# Point mutations in a nanobody designed against the Romboutsia major tail protein

The target is the major tail protein from Romboutsia.

Target sequence: MNRISGIRNIHICKKVSEGEYDTEVVRMRGAKSLSVKDNKSQITFYSDNVADYNQSKTSSKEIEIEMAYLPIDVVATLTGKQIVEGGLVSTADDLQNPVALMYELTTLEGKSQYHVLYNVKLDIDGSEAKTMEESIDEQNVKLVGTAIVDEQGLFDYMIDANYPPKEEEDLRKFNAKITNWFNAVQMPVSE

Starting nanobody, numbered sequentially along the chain: EVQLVESGGGLVQAGGSLGLSCSASGLDFSIYLMGWYRQAPGKQREFVARINSLGITQYADTVKGRFTISRDNAKNTVYLQMNSLKPEDTAVYYCSSKKSGSPPYWGQGTLVTVSS

In silico complex, binder last:
């Protein structure tokens, strides 16, 4: 039984296309907290035109990130814009893509759980008519969003460094994933 | 001390090919994002190609289809194969290495001249 003691190393990476991510992973400097809550859906199976079953499945996750400040590189990643000589460049070809959200949960057992959500859209908590660009370097900005399954059926992936596999080849791949968790988006099947 | 040393630059005719390499030391090469940038006289340094720790690549539109980046983690070396060279490719080519949360390291550069 894992006892979660904290969260750290929140990172994002632009999703380029299905199953493909940008080469660069961006650390969310300024992040104070992350909340990830399951949204469950009900699936009803019918027999003889009567509802016979009800099942609960996680259909999405709600995401909240409290930022002490919102760095320009995070904004560029979330908006799909480029930074040129310290400024954001808007072009007619800008496309806002979802991101992979990657983070680490510390445990009382001493090693971390490593998490990735493959398909997340984040935006400014929209009670004010502000753009993300207008919020650069503002204090106490809240980002909200939803994680959903991608078109390949991937939702999330987690490995727990407290419970390594016993097989030599699986252990090698497991350790490689931990070493690289925040350098590139890790897929469940490696190589 | 991190060192990046480029080699393979030189003079080549338009339409020709040239291979660059960059040898890295003083870092755990296999986890770094490696890249090539170039700077023509009087212009800003521009992105050419990069390859991450999983071997995923990106290219500038101006070189896509003509240039290929690769890495050999056993030799701590990143390569840039340049084909179908144009006079516009004339520049000093710089190797870079980057790890998340840190500024990049740069090599000294190697000059590529493409004559018509």
């Amino acid at each position: 039984m894992n006892r979660i003691s904290g969260i750290r190393n929140i990172h994002i990476c632009k999703k380029v296309s299905e199953g493909e991510y940008d080469t660069e992973v961006v650390r969310m400097r300024g992040a104070k907290s992350l909340s990830v809550k399951d949204n469950k859906s009900q699936i009803t199976f019918y027999s003889d035109n009567v509802a016979d079953y009800n099942q609960s499945k996680t259909s999405s996750k709600e995401i909240e990130i409290e930022m002490a400040y919102l760095p320009i590189d995070v904004v560029a990643t979330l908006t799909g814009k480029q930074i040129v000589e310290g400024g954001l460049v808007s072009t007619a070809d800008d496309l806002q893509n979802p991101v992979a959200l990657m983070y680490e949960l510390t445990t009382l057992e001493g090693k971390s759980q490593y998490h990735v959500l493959y398909n997340v859209k984040l935006d400014i908590d929209g009670s004010e008519a502000k753009t993300m660009e207008e919020s650069i370097d503002e204090q106490n900005v809240k980002l909200v969003g939803t994680a959903i399954v991608d078109e390949q059926g991937l939702f999330d992936y987690m490995i727990d460094a407290n419970y390594p596999p016993k097989e030599e080849e699986d252990l090698r791949k497991f350790n490689a994933k931990i070493t690289n968790w925040f350098n590139a988006v890790q897929m469940p099947v490696s190589e | 001390e991190v060192q990046l040393v480029e080699s393979g630059g030189g003079l080549v005719q338009a339409g020709g090919s040239l291979g660059l390499s960059c040898s890295a030391s003083g870092l755990d090469f296999s986890i770094y994002l490696m890249g090539w940038y170039r700077q023509a006289p009087g212009k800003q340094r521009e992105f050419v190609a990069r390859i991450n720790s999983l071997g995923i690549t990106q290219y500038a539109d101006t070189v896509k289809g003509r240039f290929t980046i690769s890495r050999d983690n056993a030799k701590n070396t990143v390569y840039l194969q340049m084909n179908s060279l144009k006079p516009e490719d004339t520049a000093v080519y710089y190797c870079s290495s980057k790890k998340s949360g840190s500024p990049p390291y740069w090599g000294q550069g190697t000059l590529v001249t493409v004559s018509s």

All structures are computed, and calculation rather than experiment decides whether a mutation counts as helping, hurting or preserving binding.

(1) S100Y, in CDR3 of the nanobody, is predicted to weaken binding severely. In the starting design, the S100 hydroxyl forms a hydrogen bond with the backbone of target V25. With tyrosine there, the model cannot place the nanobody on the target reliably. Tyrosine also has a hydroxyl, but carries it at the far end of an aromatic ring, which probably cannot fit where serine lies close to the target's main chain. The starting design remains the current lead.

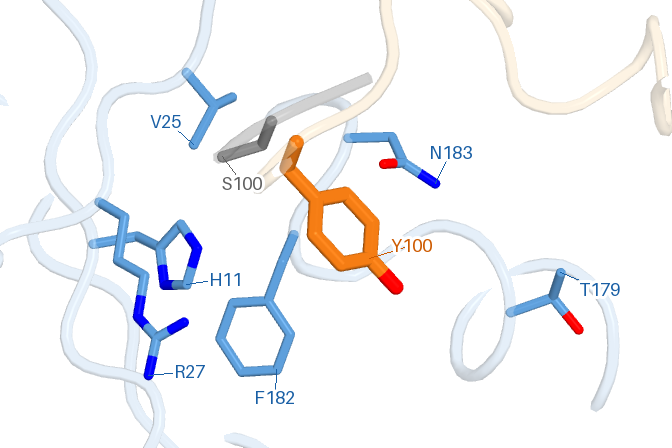
S100Y overlaid on the earlier design's pose near target H11, V25 and N183, with the old side chain in gray, the new one in orange and target residues in blue. Dashes in these pictures mark polar contacts in a single prediction; the description keeps to bonds found in a majority of the models.

(2) The CDR2 mutant R50P is expected to be a much weaker binder. Nanobody R50 forms salt bridges with target D22 and E24, and both hydrogen-bonds to and rests against T23 between them. Its long, positively charged side chain complements this acidic loop. Proline offers neither the charge nor the reach, and may also distort the nanobody's backbone. The mutant has no dependable docked structure and is discarded.

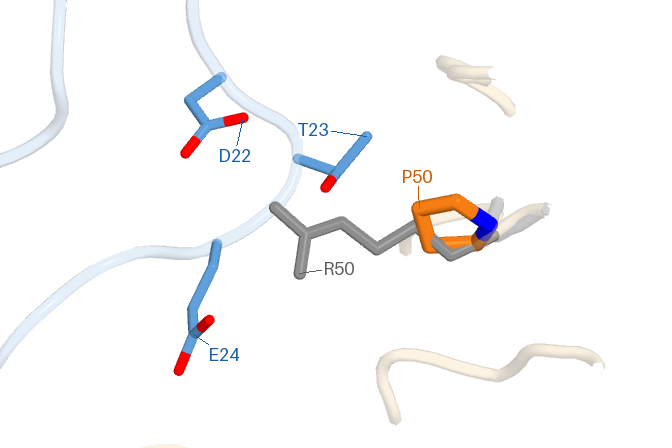
R50P with target residues D22, T23 and E24.

(3) R50S is also predicted to weaken binding greatly, and again no trustworthy arrangement of the complex emerges. Serine is polar and easier on the backbone than proline, but it is short and neutral, so it cannot replace the arginine's salt bridges to target D22 and E24. Taken together, the R50 mutants suggest that the loss of the arginine itself is the main cost. R50 is kept.

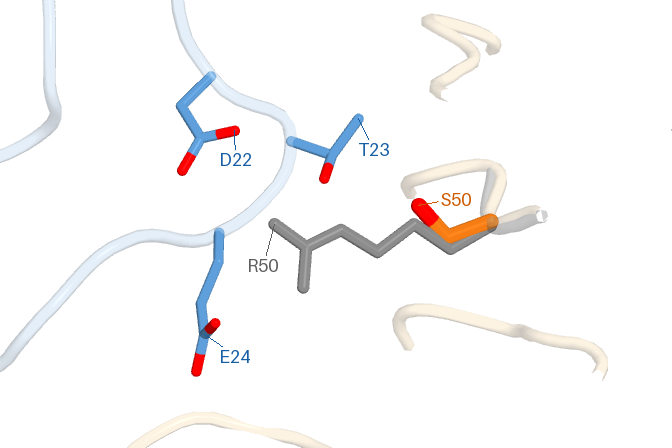
R50S overlaid on the earlier design's pose, beside target D22, T23 and E24.

(4) I31L, in CDR1, is predicted to strengthen binding. Nanobody I31 only grazes target T179, N180 and N183, whereas L31 packs against T179, which lies in a helix. The two side chains are equally large and hydrophobic, but leucine branches one carbon farther from the backbone, which may bring its methyl groups into better contact with the threonine. Elsewhere, nanobody R50 gives up its salt bridge to target D22 and its packing against T23, so those particular contacts appear dispensable. The I31L mutant becomes the current lead, and the following mutations are made on it.

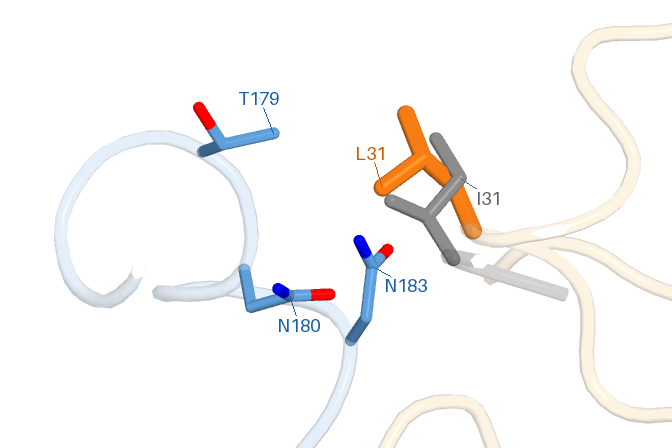
I31L with target residues T179, N180 and N183.

(5) With N52R in CDR2, the nanobody is expected to be a far weaker binder than the current lead. Nanobody N52 sits against target T23, while the arginine mutant cannot be docked with any certainty. A further positive charge might seem suited to the acidic D22 and E24 nearby. However, arginine is much longer than asparagine and would lie close to the nanobody's own R50, so crowding or charge repulsion may outweigh any attraction. N52 stays.

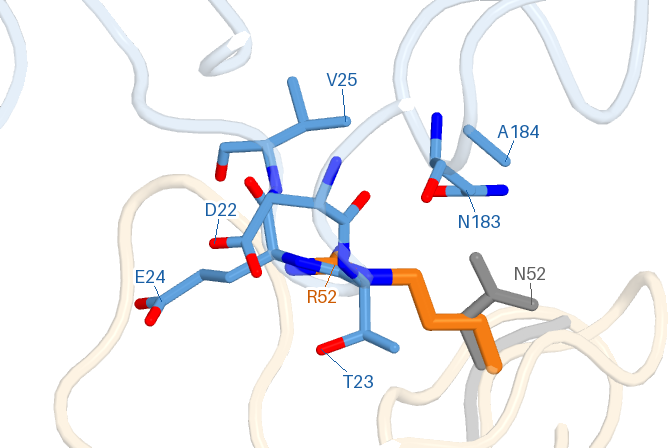
N52R overlaid on the earlier design's pose, among target residues that include D22, T23, E24 and N183.

(6) A large loss of binding is predicted for L54Y, also in CDR2. Nanobody L54 makes a nonpolar contact with target A184, in a loop near the C-terminus. The tyrosine mutant yields no credible model of the complex. A flexible aliphatic side chain can settle against the small methyl group of alanine, and a larger, rigid ring with a polar tip plausibly fits this spot less well. The mutation is not retained.

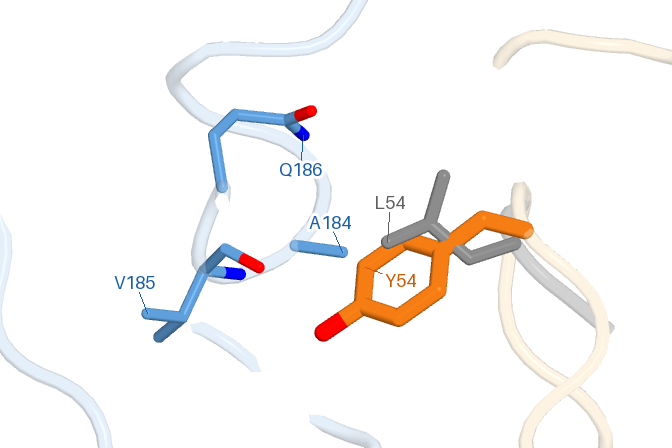
L54Y overlaid on the earlier design's pose, next to target A184, V185 and Q186.

(7) S100Y, now made on the I31L background, is again predicted to weaken binding sharply. In the current lead, nanobody S100 hydrogen-bonds to target H11, a strand residue, rather than to the V25 backbone. Tyrosine once more leaves the position of the nanobody unresolved. The same result with either serine partner supports the inference that this site has too little room for a ring. The current lead is unchanged.

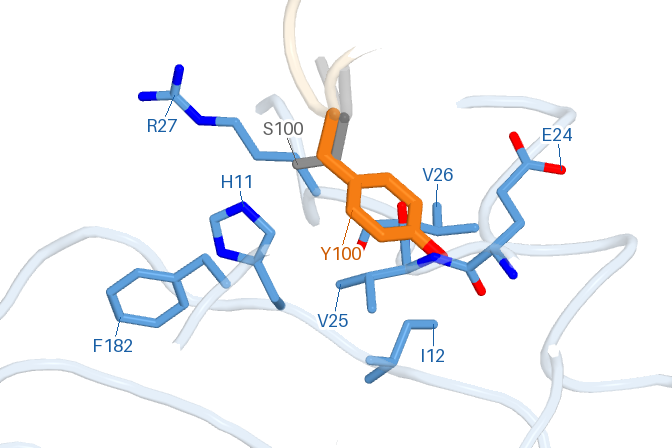
S100Y overlaid on the earlier design's pose, with target residues including H11, V25, R27 and F182.

(8) The L54T mutant is expected to be a much weaker binder. Nanobody T54 still packs against target A184, as leucine does, but the hydrogen bond from nanobody S100 to target H11 disappears. Threonine is shorter and more polar, so it may bury less nonpolar surface and let the nanobody shift. These contact changes do not fully account for so large a drop. With both a larger and a smaller replacement faring poorly, L54 is kept.

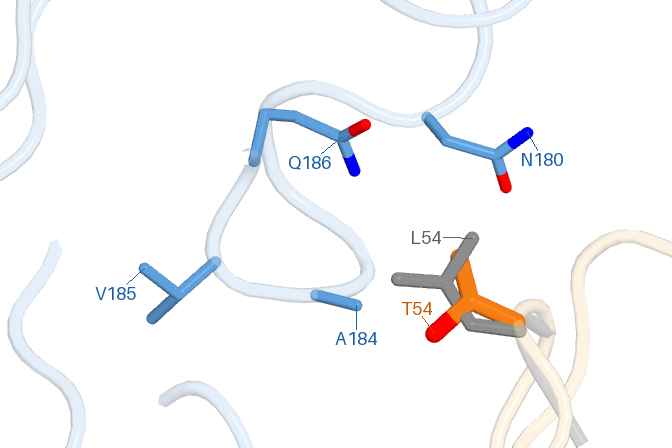
L54T with target residues N180, A184, V185 and Q186.

(9) S100T is predicted to leave binding about the same. Where nanobody S100 hydrogen-bonds to target H11, T100 packs against that histidine and hydrogen-bonds to the backbone of V25. Threonine keeps a hydroxyl close to the main chain and adds only a methyl group, which the site appears to accommodate. The exchange of contacts brings no clear gain, and the mutation is not carried forward.

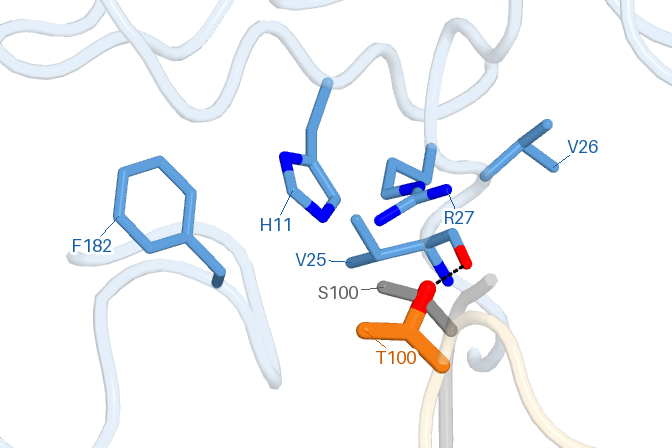
S100T with target residues H11, V25, R27 and F182.

(10) Q58H, in CDR2, is predicted to weaken binding drastically. Nanobody Q58 forms a hydrogen bond with target T23, and the histidine mutant has no well-defined placement on the target. Histidine can also donate and accept hydrogen bonds, but its ring is shorter and stiffer than the glutamine side chain and may not present them at the distance and angle this loop requires. Q58 is retained.

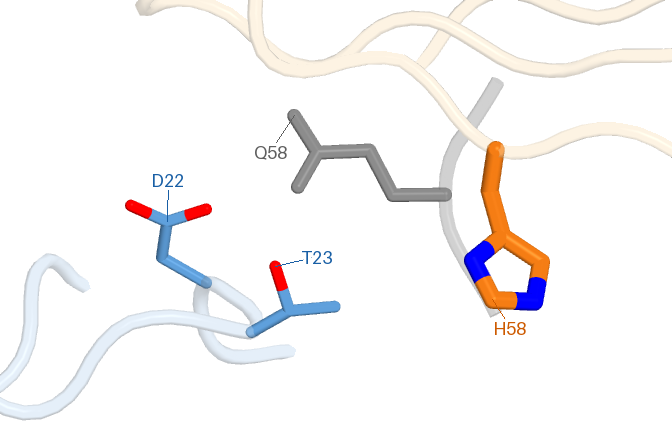
Q58H with target residues D22 and T23.

(11) The CDR2 mutation S53I gives what is expected to be a far weaker binder. The hydroxyl of nanobody S53 hydrogen-bonds to N180 in the target helix. Isoleucine cannot form that bond and brings a bulky, branched hydrocarbon up to a polar amide. Either effect could explain why no reliable complex is obtained. The current lead keeps S53.

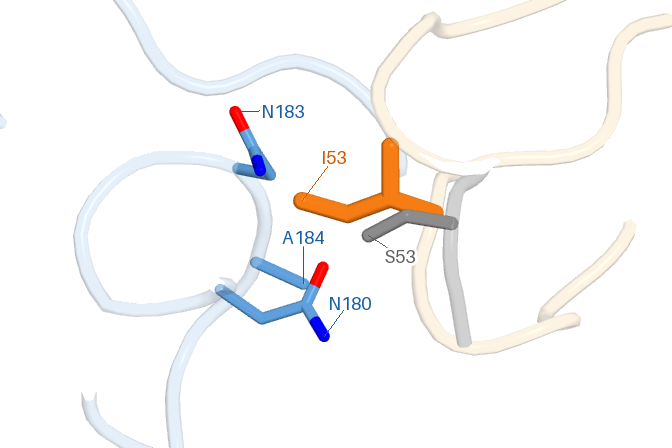
S53I overlaid on the earlier design's pose, near target N180, N183 and A184.

(12) S100G is predicted to strengthen binding. The hydrogen bond from the serine to target H11 is gone, but the backbone of nanobody G100 now hydrogen-bonds to target N183. Nearby, nanobody K98 gains a hydrogen bond to the backbone of target V25. Glycine has no side chain and allows backbone angles that other residues disfavor, which may let CDR3 settle into a better fit. That reading agrees with the other mutants at this position, where threonine is tolerated and bulky tyrosine is not. The I31L/S100G mutant becomes the current lead and the basis for the mutations that follow.

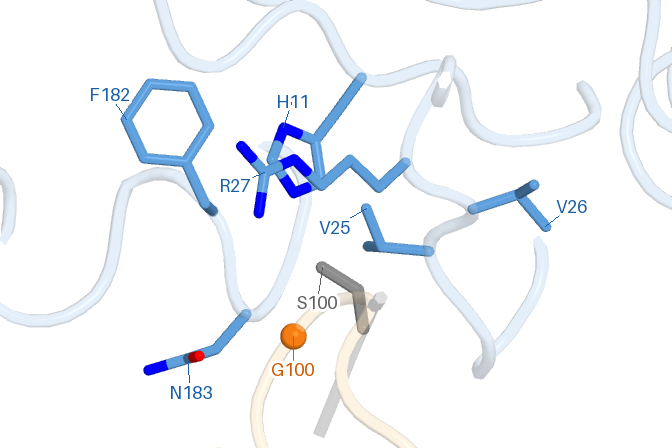
S100G with target residues H11, V25, F182 and N183.

(13) I56V, in CDR2, is expected to be about as strong a binder as the current lead. Both I56 and V56 make only glancing contact with target Y21 and T23, so removing a carbon here probably costs little. The mutant's model also lacks the salt bridge between nanobody R50 and target E24, with no evident penalty. The predicted value of R50 may therefore not rest on any single salt bridge. I56V is not adopted.

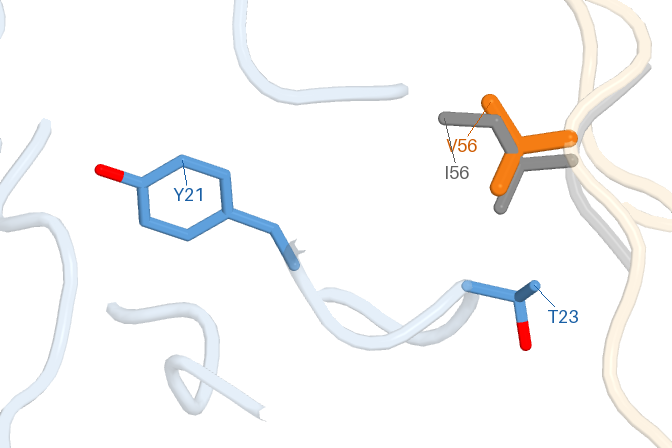
I56V with target residues Y21 and T23.

(14) For K99D, in CDR3, the prediction is much weaker binding. Nanobody K99 merely brushes target N183, and so does D99, but the neighboring contacts change. The backbones of nanobody L31 and G100 lose their hydrogen bonds to N183, and nanobody K98 loses its bond to the backbone of target V25. Reversing the charge may reshape CDR3 or push it away from the acidic target loop. A residue with little direct contact can thus still matter, and K99 is kept.

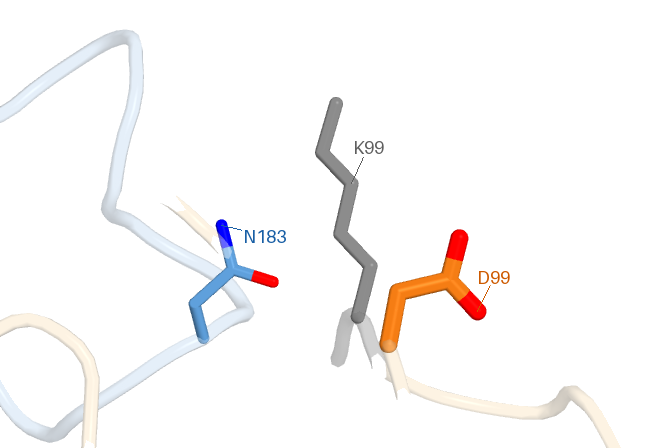
K99D with target residue N183.

(15) P103F, farther along CDR3, is predicted to have little effect on binding. Nanobody P103 has no consistent contact with the target, while F103 packs against target R29. An aromatic ring can lie favorably along an arginine side chain, but this contact appears peripheral, and any benefit may be offset by losing the rigidity of proline. The current lead stays as it is.

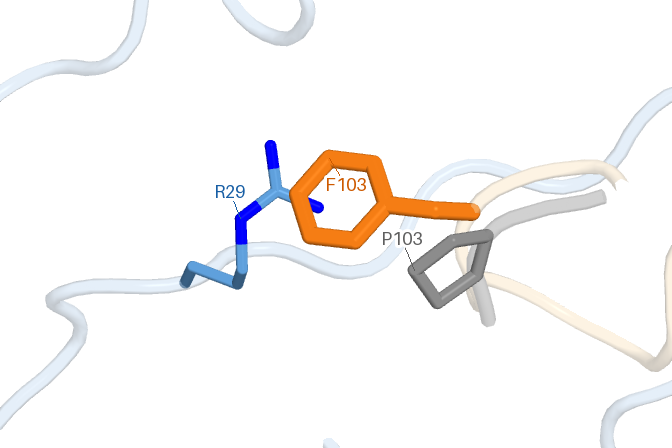
P103F with target residue R29.

(16) The Q58L mutant is expected to be a weaker binder. In the current lead, nanobody Q58 hydrogen-bonds to target D22 and T23 and also packs against T23. L58 only skims these residues. Leucine is similar in size but has no polar group, so the lost hydrogen bonds are the likely cause. Together with Q58H, this suggests that the position needs both the reach and the amide of glutamine, and Q58 remains.

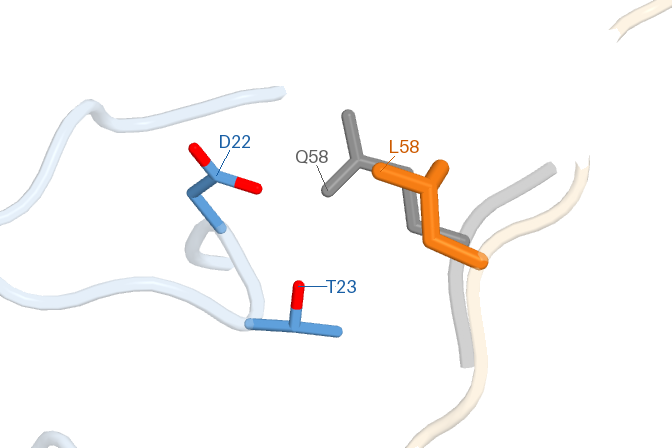
Q58L with target residues D22 and T23.

(17) K98E, in CDR3, is predicted to weaken binding severely. Nanobody K98 lies against target E24, forms a salt bridge with it and hydrogen-bonds to the backbone of V25. Glutamate removes the amino group behind these polar contacts and places a negative charge beside that of E24. The resulting repulsion probably explains why the model finds no convincing way to dock the mutant. K98 is kept.

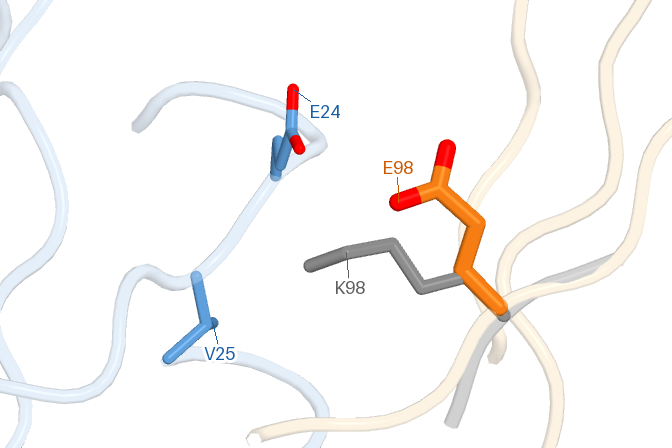
K98E overlaid on the earlier design's pose, beside target E24 and V25.

The best design overall is I31L/S100G. It is expected to be a much stronger binder than the starting nanobody, although confidence in its modelled interface is only moderate.

Final sequence: EVQLVESGGGLVQAGGSLGLSCSASGLDFSLYLMGWYRQAPGKQREFVARINSLGITQYADTVKGRFTISRDNAKNTVYLQMNSLKPEDTAVYYCSSKKGGSPPYWGQGTLVTVSS

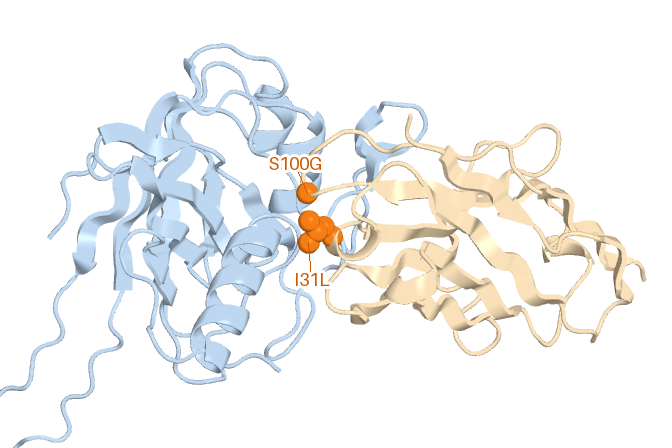
The whole final complex, with the target in pale blue, the nanobody in pale orange and the side chains that differ from the start as orange spheres.

The predictions favor a binder that engages two parts of this target. At the acidic loop spanning target D22 to V25, they favor long, positively charged side chains at nanobody positions 50 and 98, where arginine and lysine pair with E24. They also favor glutamine at 58 for hydrogen bonds to D22 and T23, and a compact asparagine at 52 against T23. Nanobody L33 packs against T23 and E24 as well, but was not mutated.

At target T179 to A184, the predictions favor leucine at nanobody positions 31 and 54 to pack against T179 and A184, and a small polar serine at 53 to bond with N180. Glycine is preferred at 100, where its backbone joins that of L31 in bonding to N183. The changes to avoid, by these predictions, are acidic residues at 98 or 99, loss of the arginine at 50, bulkier side chains at 52, 53, 54 or 100, a short polar residue at 54, and histidine or leucine at 58. Positions 56 and 103 tolerate the substitutions tried but show no predicted gain.